Designing a minibinder against human Regulator of telomere elongation helicase 1

The target was human Regulator of telomere elongation helicase 1.

Target sequence: SMGKQGQHAVSAYLADARRALGSAGCSQLLAALTAYKQDDDLDKVLAVLAALTTAKPEDFPLLHRFSMFVRPHHKQRFSQTCTDLTGRPYPGMEPPG

Starting binder sequence: NKFIKFLSKKFKNIFSKEEFSLIVQIVNFLVDQIFDYIDEDEEIDEEEVLKIILKFMKKFMGEITDKEEKVIRILIIYAIKKQMKKRKKKKKKQ

All structures and changes in binding described here were predicted by computer, and none was measured experimentally.

Round 1 tried L22A in the binder's second helix. The starting design could not be placed reliably on the target, so L22 had no assignable partners. Predicted affinity was lower. The variant's placement was also uncertain, leaving no contacts to explain the loss.

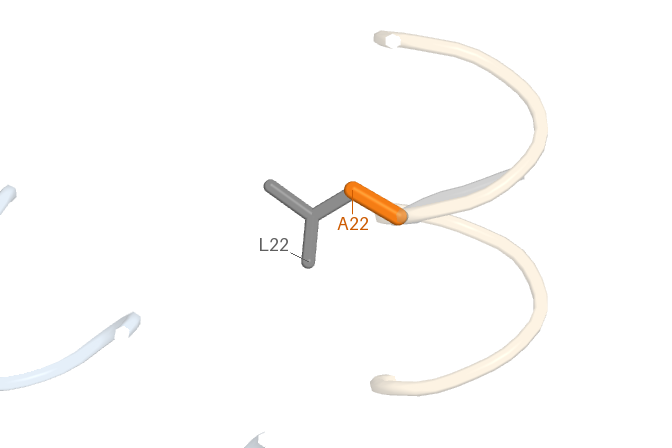
L22A, with the old binder laid onto the new pose, the old side chain gray and the new one orange; target residues, blue in close-ups, are too distant to be drawn. Only one of the repeated predictions is pictured each time, with dashes for its possible hydrogen bonds; the text follows the consensus of the predictions, so the two can differ.

Round 2 made the replacement Y37F, removing a hydroxyl from another helix 2 residue with unknown partners. Predicted affinity was about the same, and the starting design remained the current lead. No dependable binding mode emerged.

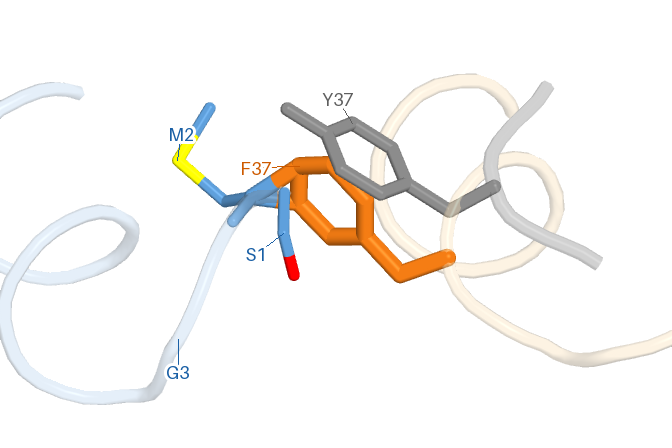
Y37F with target S1, M2 and G3.

Round 3 exchanged binder L22, still without defined contacts, for a large aromatic residue, L22Y. The result was a predicted loss. The complex remained unsettled, so the cause was unclear.

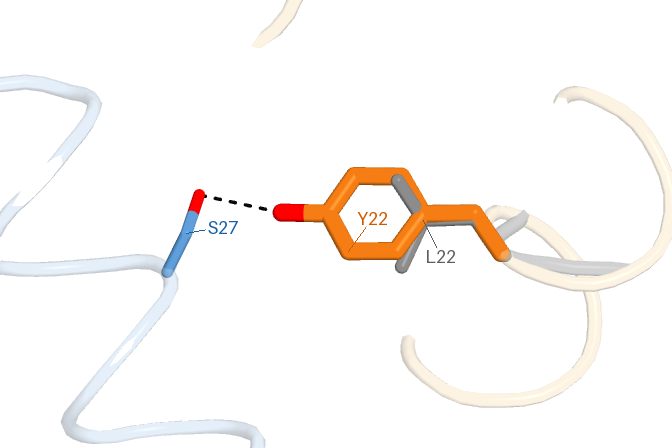
L22Y with target S27, the old binder laid onto the new pose.

Round 4 moved to helix 3 with F60V, where the phenylalanine likewise had no known partners. Predicted affinity was far higher, and this variant became the current lead. The binder now took up a well-defined position, with V60 against target S11 and L14. A compact hydrophobic side chain probably fitted this stretch of target helix better than a bulky ring, letting the surrounding surfaces meet.

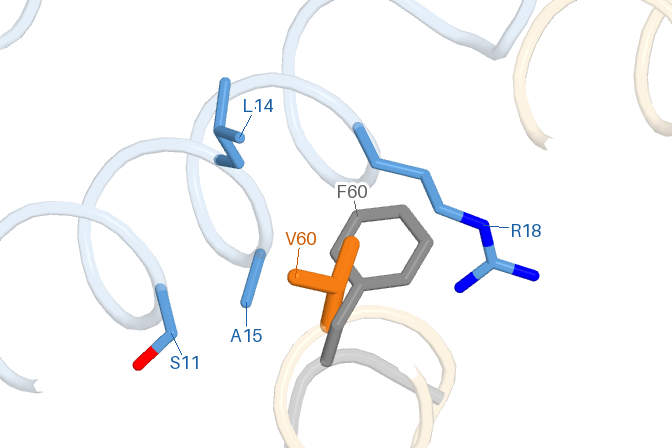
F60V with target S11, L14, A15 and R18.

Round 5 tested L22Y in the new lead, where L22 nestled among target R18, S23, C26 and S27. The variant was a far poorer predicted binder. It could no longer be placed reliably, suggesting that tyrosine's long, rigid side chain did not fit the space leucine had occupied.

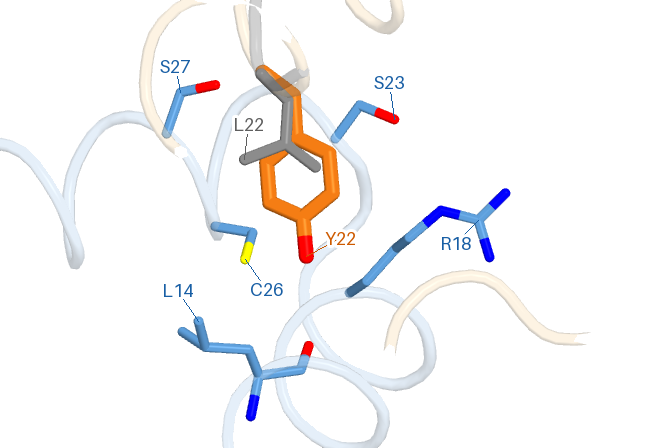
L22Y laid onto the earlier design's pose, with target L14, R18, S23, C26 and S27.

Round 6 introduced I26Y in helix 2, replacing an isoleucine that rested on target L30. A large predicted loss followed. The binding mode became uncertain, perhaps because a bigger side chain with a polar tip was hard to accommodate against the target's leucine.

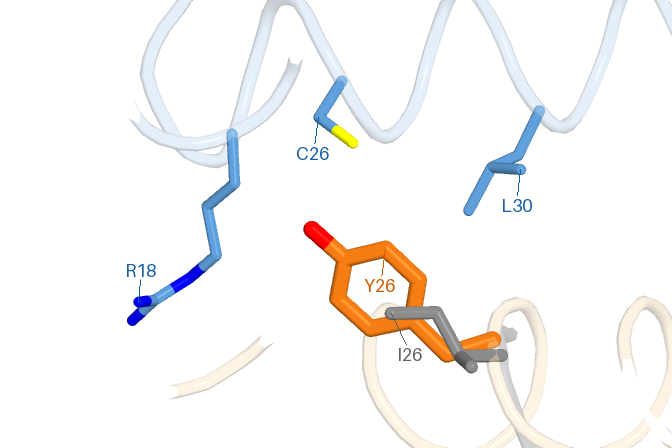
I26Y with target R18, C26 and L30.

Round 7 tried L22Q, putting a polar amide where leucine touched target R18, S23, C26 and S27. Predicted affinity was much lower. Q22 lay against target R18 and S23 and formed hydrogen bonds to R18 and the S23 backbone, but no longer met C26 or S27. Binder M61 also lost target R18, while binder K59 gained target H8. The new hydrogen bonds apparently did not repay the lost nonpolar packing, since a polar group must give up water to enter an interface.

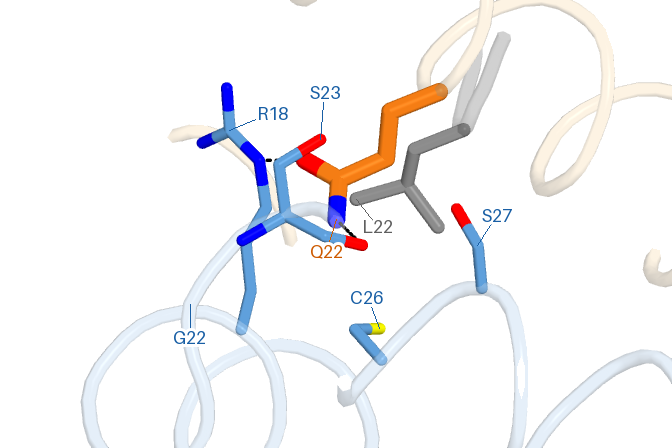
L22Q with target R18, G22, S23, C26 and S27.

Round 8 reversed a charge in helix 2 with E18K, at a glutamate that only grazed target S23 and S27. This gave a large predicted loss. No reliable complex remained, which such light contacts did not explain. One possibility was that a positive charge was unwelcome in the region of target R18.

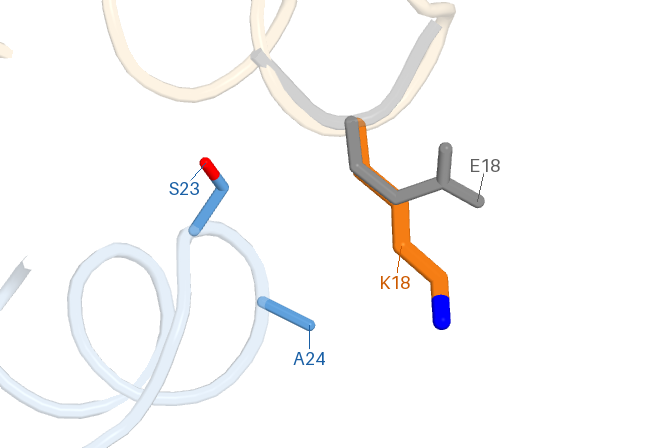
E18K laid onto the earlier design's pose, with target S23 and A24.

Round 9 made F29Y, adding a hydroxyl to a helix 2 ring that lay against target L30, L33 and K37. Predicted affinity was far lower. The binder lost its defined placement, plausibly because the hydroxyl would have entered a largely nonpolar patch with too little room or no hydrogen-bond partner.

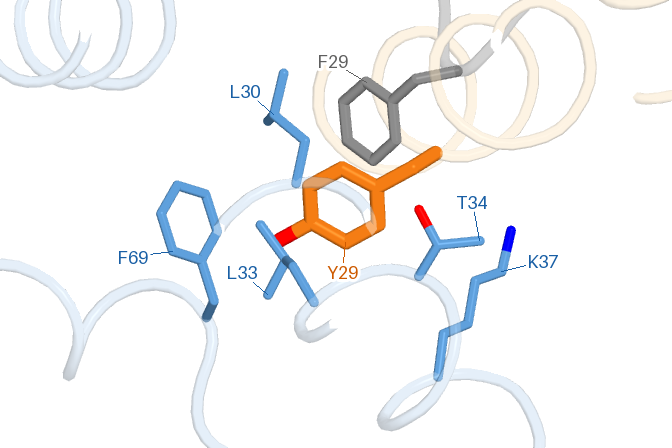
F29Y with target L30, L33, T34, K37 and F69.

Round 10 tested Q33W in helix 2, where glutamine made only marginal contact with target M2 and K37. Predicted affinity hardly moved, and the replacement was not kept. W33 spread across target M2, G6, Q7 and V10. Binder D32 gained a salt bridge to target K37, binder I34 reached target M2, and binder F29 traded target K37 for L14. A broader set of contacts thus did not guarantee a better predicted binder.

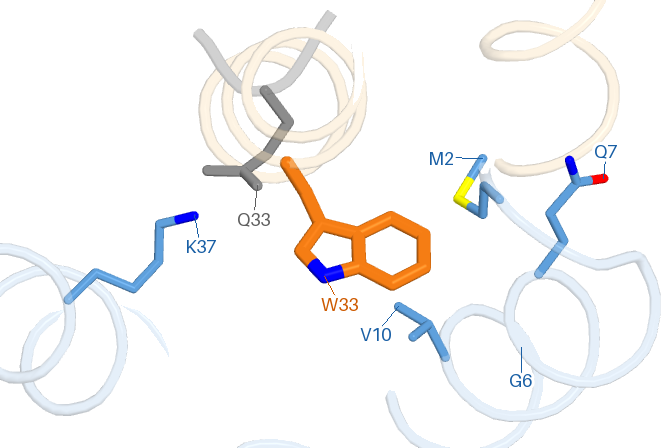
Q33W with target M2, G6, Q7, V10 and K37.

Round 11 introduced F56L in helix 3, at a phenylalanine that covered target V10, S11 and L14. The predicted gain was large, and the design carrying both F60V and F56L became the current lead. L56 itself touched only target Q7, but helix 2 engaged differently: binder F29 exchanged target K37 for L14, binder Q33 formed a hydrogen bond to target K37, and binder I34 met target M2. Removing the ring may have let helix 2 settle more favorably, so that the benefit arose away from the replaced residue.

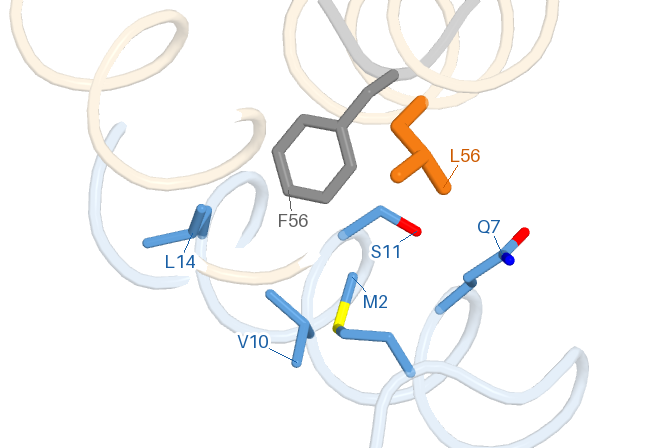
F56L with target M2, Q7, V10, S11 and L14.

Round 12 restored an original residue with V60F, where valine sat against target S11 and L14. The variant was a much poorer predicted binder. F60 contacted target L14, A15 and R18, and its backbone made a hydrogen bond to target S11. Binder I26 and F29 gained contacts, but binder I34 left target M2. As round 4 had suggested, the ring probably forced a less favorable seating of the helices.

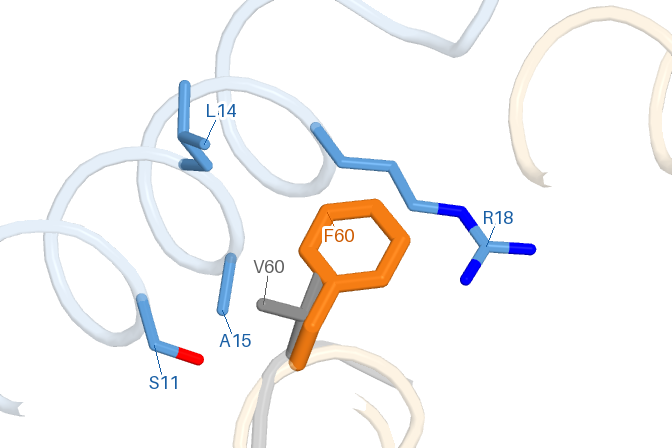
V60F with target S11, L14, A15 and R18.

Round 13 tried L22F at the binder leucine lodged among target R18, S23, C26 and S27. Predicted affinity was far lower. F22 kept the other partners but lost S27, while binder I26 closed on target L30. Taken with tyrosine and glutamine, this implied that the site needed leucine's size and branched shape as well as its hydrophobicity.

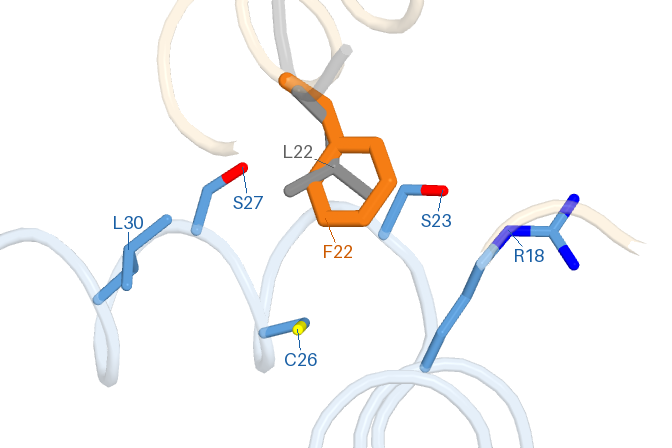
L22F with target R18, S23, C26, S27 and L30.

Round 14 made D32S in helix 2, at an aspartate with no persistent target partner. There was no appreciable predicted change, and the current lead stayed. S32 did not engage the target either. Binder I26 gained packing with target L30 and binder F29 lost target L14, shifts that seemed either minor or mutually offsetting.

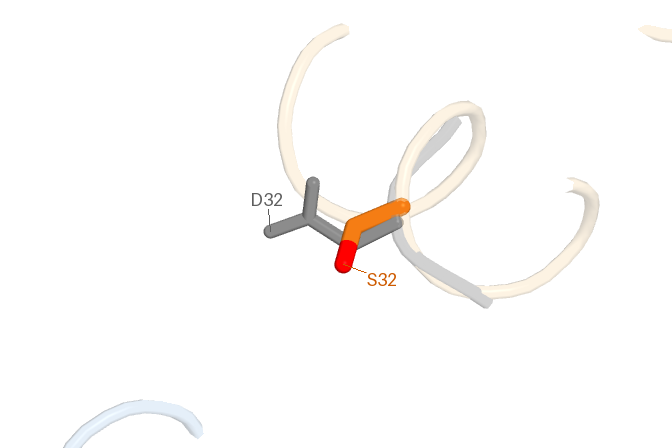
D32S, with no target residue near enough to be drawn.

Round 15 turned to helix 1 with K12G, replacing a lysine that had no lasting contact with the target. Predicted affinity was essentially unchanged, so the lysine was retained. G12 also stayed off the interface, though binder I26 gained packing with target L30. Glycine often destabilizes helices, but any such cost did not show in this prediction.

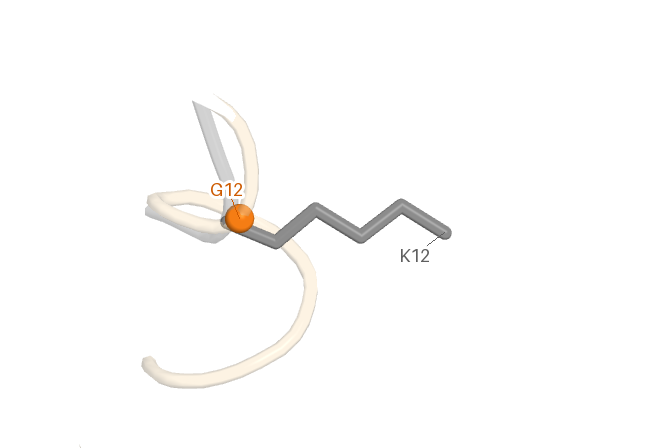
K12G, with no target residue near enough to be drawn.

Round 16 enlarged the binder's own L30 with L30F, where the helix 2 leucine just brushed target V10 and L14. The outcome was a predicted loss. F30 pressed against target V10, S11 and L14, but binder F29 lost target L14 and binder I34 lost target M2. The ring had taken the patch once covered by binder F56, and it appeared to undo part of the rearrangement seen in round 11.

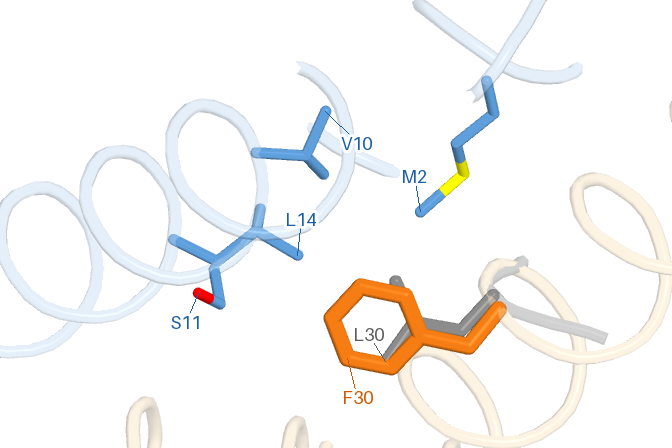
L30F with target M2, V10, S11 and L14.

Round 17 tested Y37E, at a binder tyrosine that leaned on target M2. The variant was a comparable predicted binder and was not carried forward. E37 touched target S1 and M2, with hydrogen bonds to both the side chain and backbone of S1. This loop at the end of the target chain seemed to accept polar contacts as readily as aromatic packing.

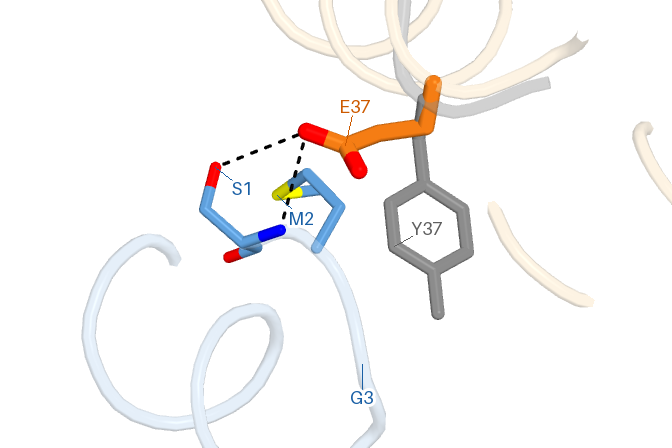
Y37E with target S1, M2 and G3.

Round 18 introduced V60A, trimming the binder side chain that met target S11 and L14. Predicted affinity was much lower. A60 kept target S11 and made a backbone hydrogen bond to target R18, but lost L14. Despite new contacts from binder F29, L56 and K59, F29 also lost target L14, and binder I34 lost target M2. Alanine was probably too small to fill a site for which phenylalanine was too large.

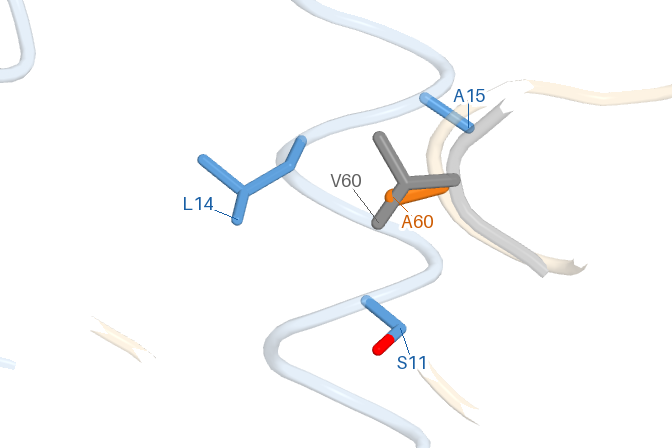
V60A with target S11, L14 and A15.

Round 19 made I26K, at a binder isoleucine now in only light contact with target L14 and L30. The predicted loss was large. The variant had no dependable placement, likely because a charge was costly to bury beside two leucines. Together with I26Y, this suggested a position with little tolerance for longer, more polar side chains.

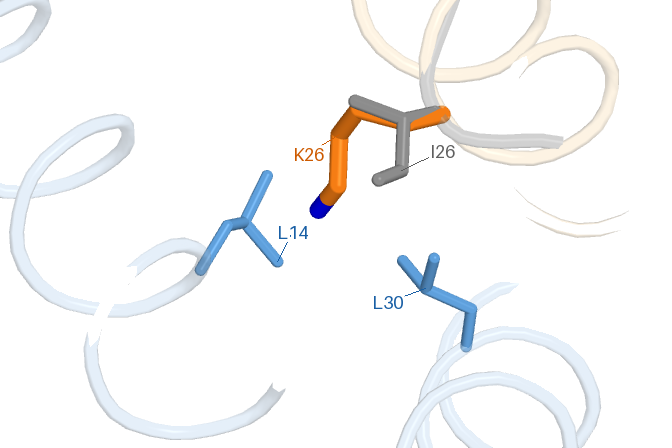
I26K laid onto the earlier design's pose, with target L14 and L30.

The best design overall was the lead from round 11, which carried F56L and F60V. It was a far better predicted binder than the start, and its interface was modelled with confidence.

Final binder sequence: NKFIKFLSKKFKNIFSKEEFSLIVQIVNFLVDQIFDYIDEDEEIDEEEVLKIILKLMKKVMGEITDKEEKVIRILIIYAIKKQMKKRKKKKKKQ

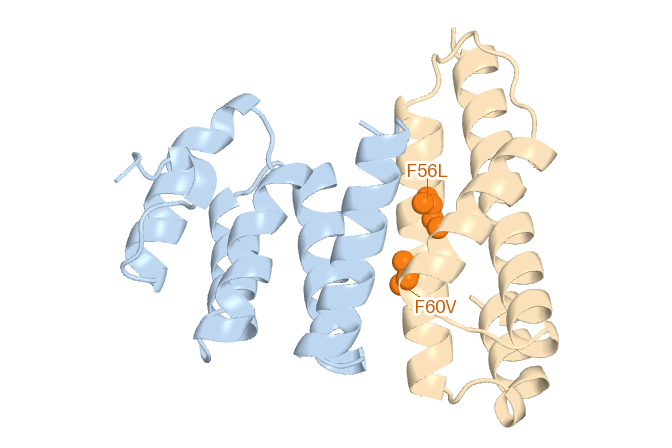
The whole final complex, with the target pale blue, the binder pale orange and the side chains changed by F56L and F60V as orange spheres.

Against this target, the predictions favored a closely fitted nonpolar core on binder helices 2 and 3. Binder position 22 did best as leucine, against target R18, S23, C26 and S27. Position 29 favored phenylalanine over tyrosine, against target L14, L30, L33 and F69, and position 26 favored isoleucine despite its light contact. On helix 3, medium-sized aliphatic residues were preferred: leucine at 56 beside target Q7, and valine at 60 on target S11 and L14.

Around that core, binder Q33 and D36 held target K37 through a hydrogen bond and a salt bridge, respectively. Binder Q33, I34 and Y37 met target M2, while binder K59 and M61 lay on target S11 and R18. Of these binder positions, only 33 and 37 were varied, and like 12 and 32 they tolerated the replacements tried without a predicted gain.

The predictions argued against aromatic rings at binder positions 30, 56 and 60, which face the target helix around S11 and L14, and against rings or polar groups at 22 and 26. They also disfavored lysine at 18 and shrinking 22 or 60 to alanine. Overall, they favored side chains of matching size and shape over those that simply made more contacts.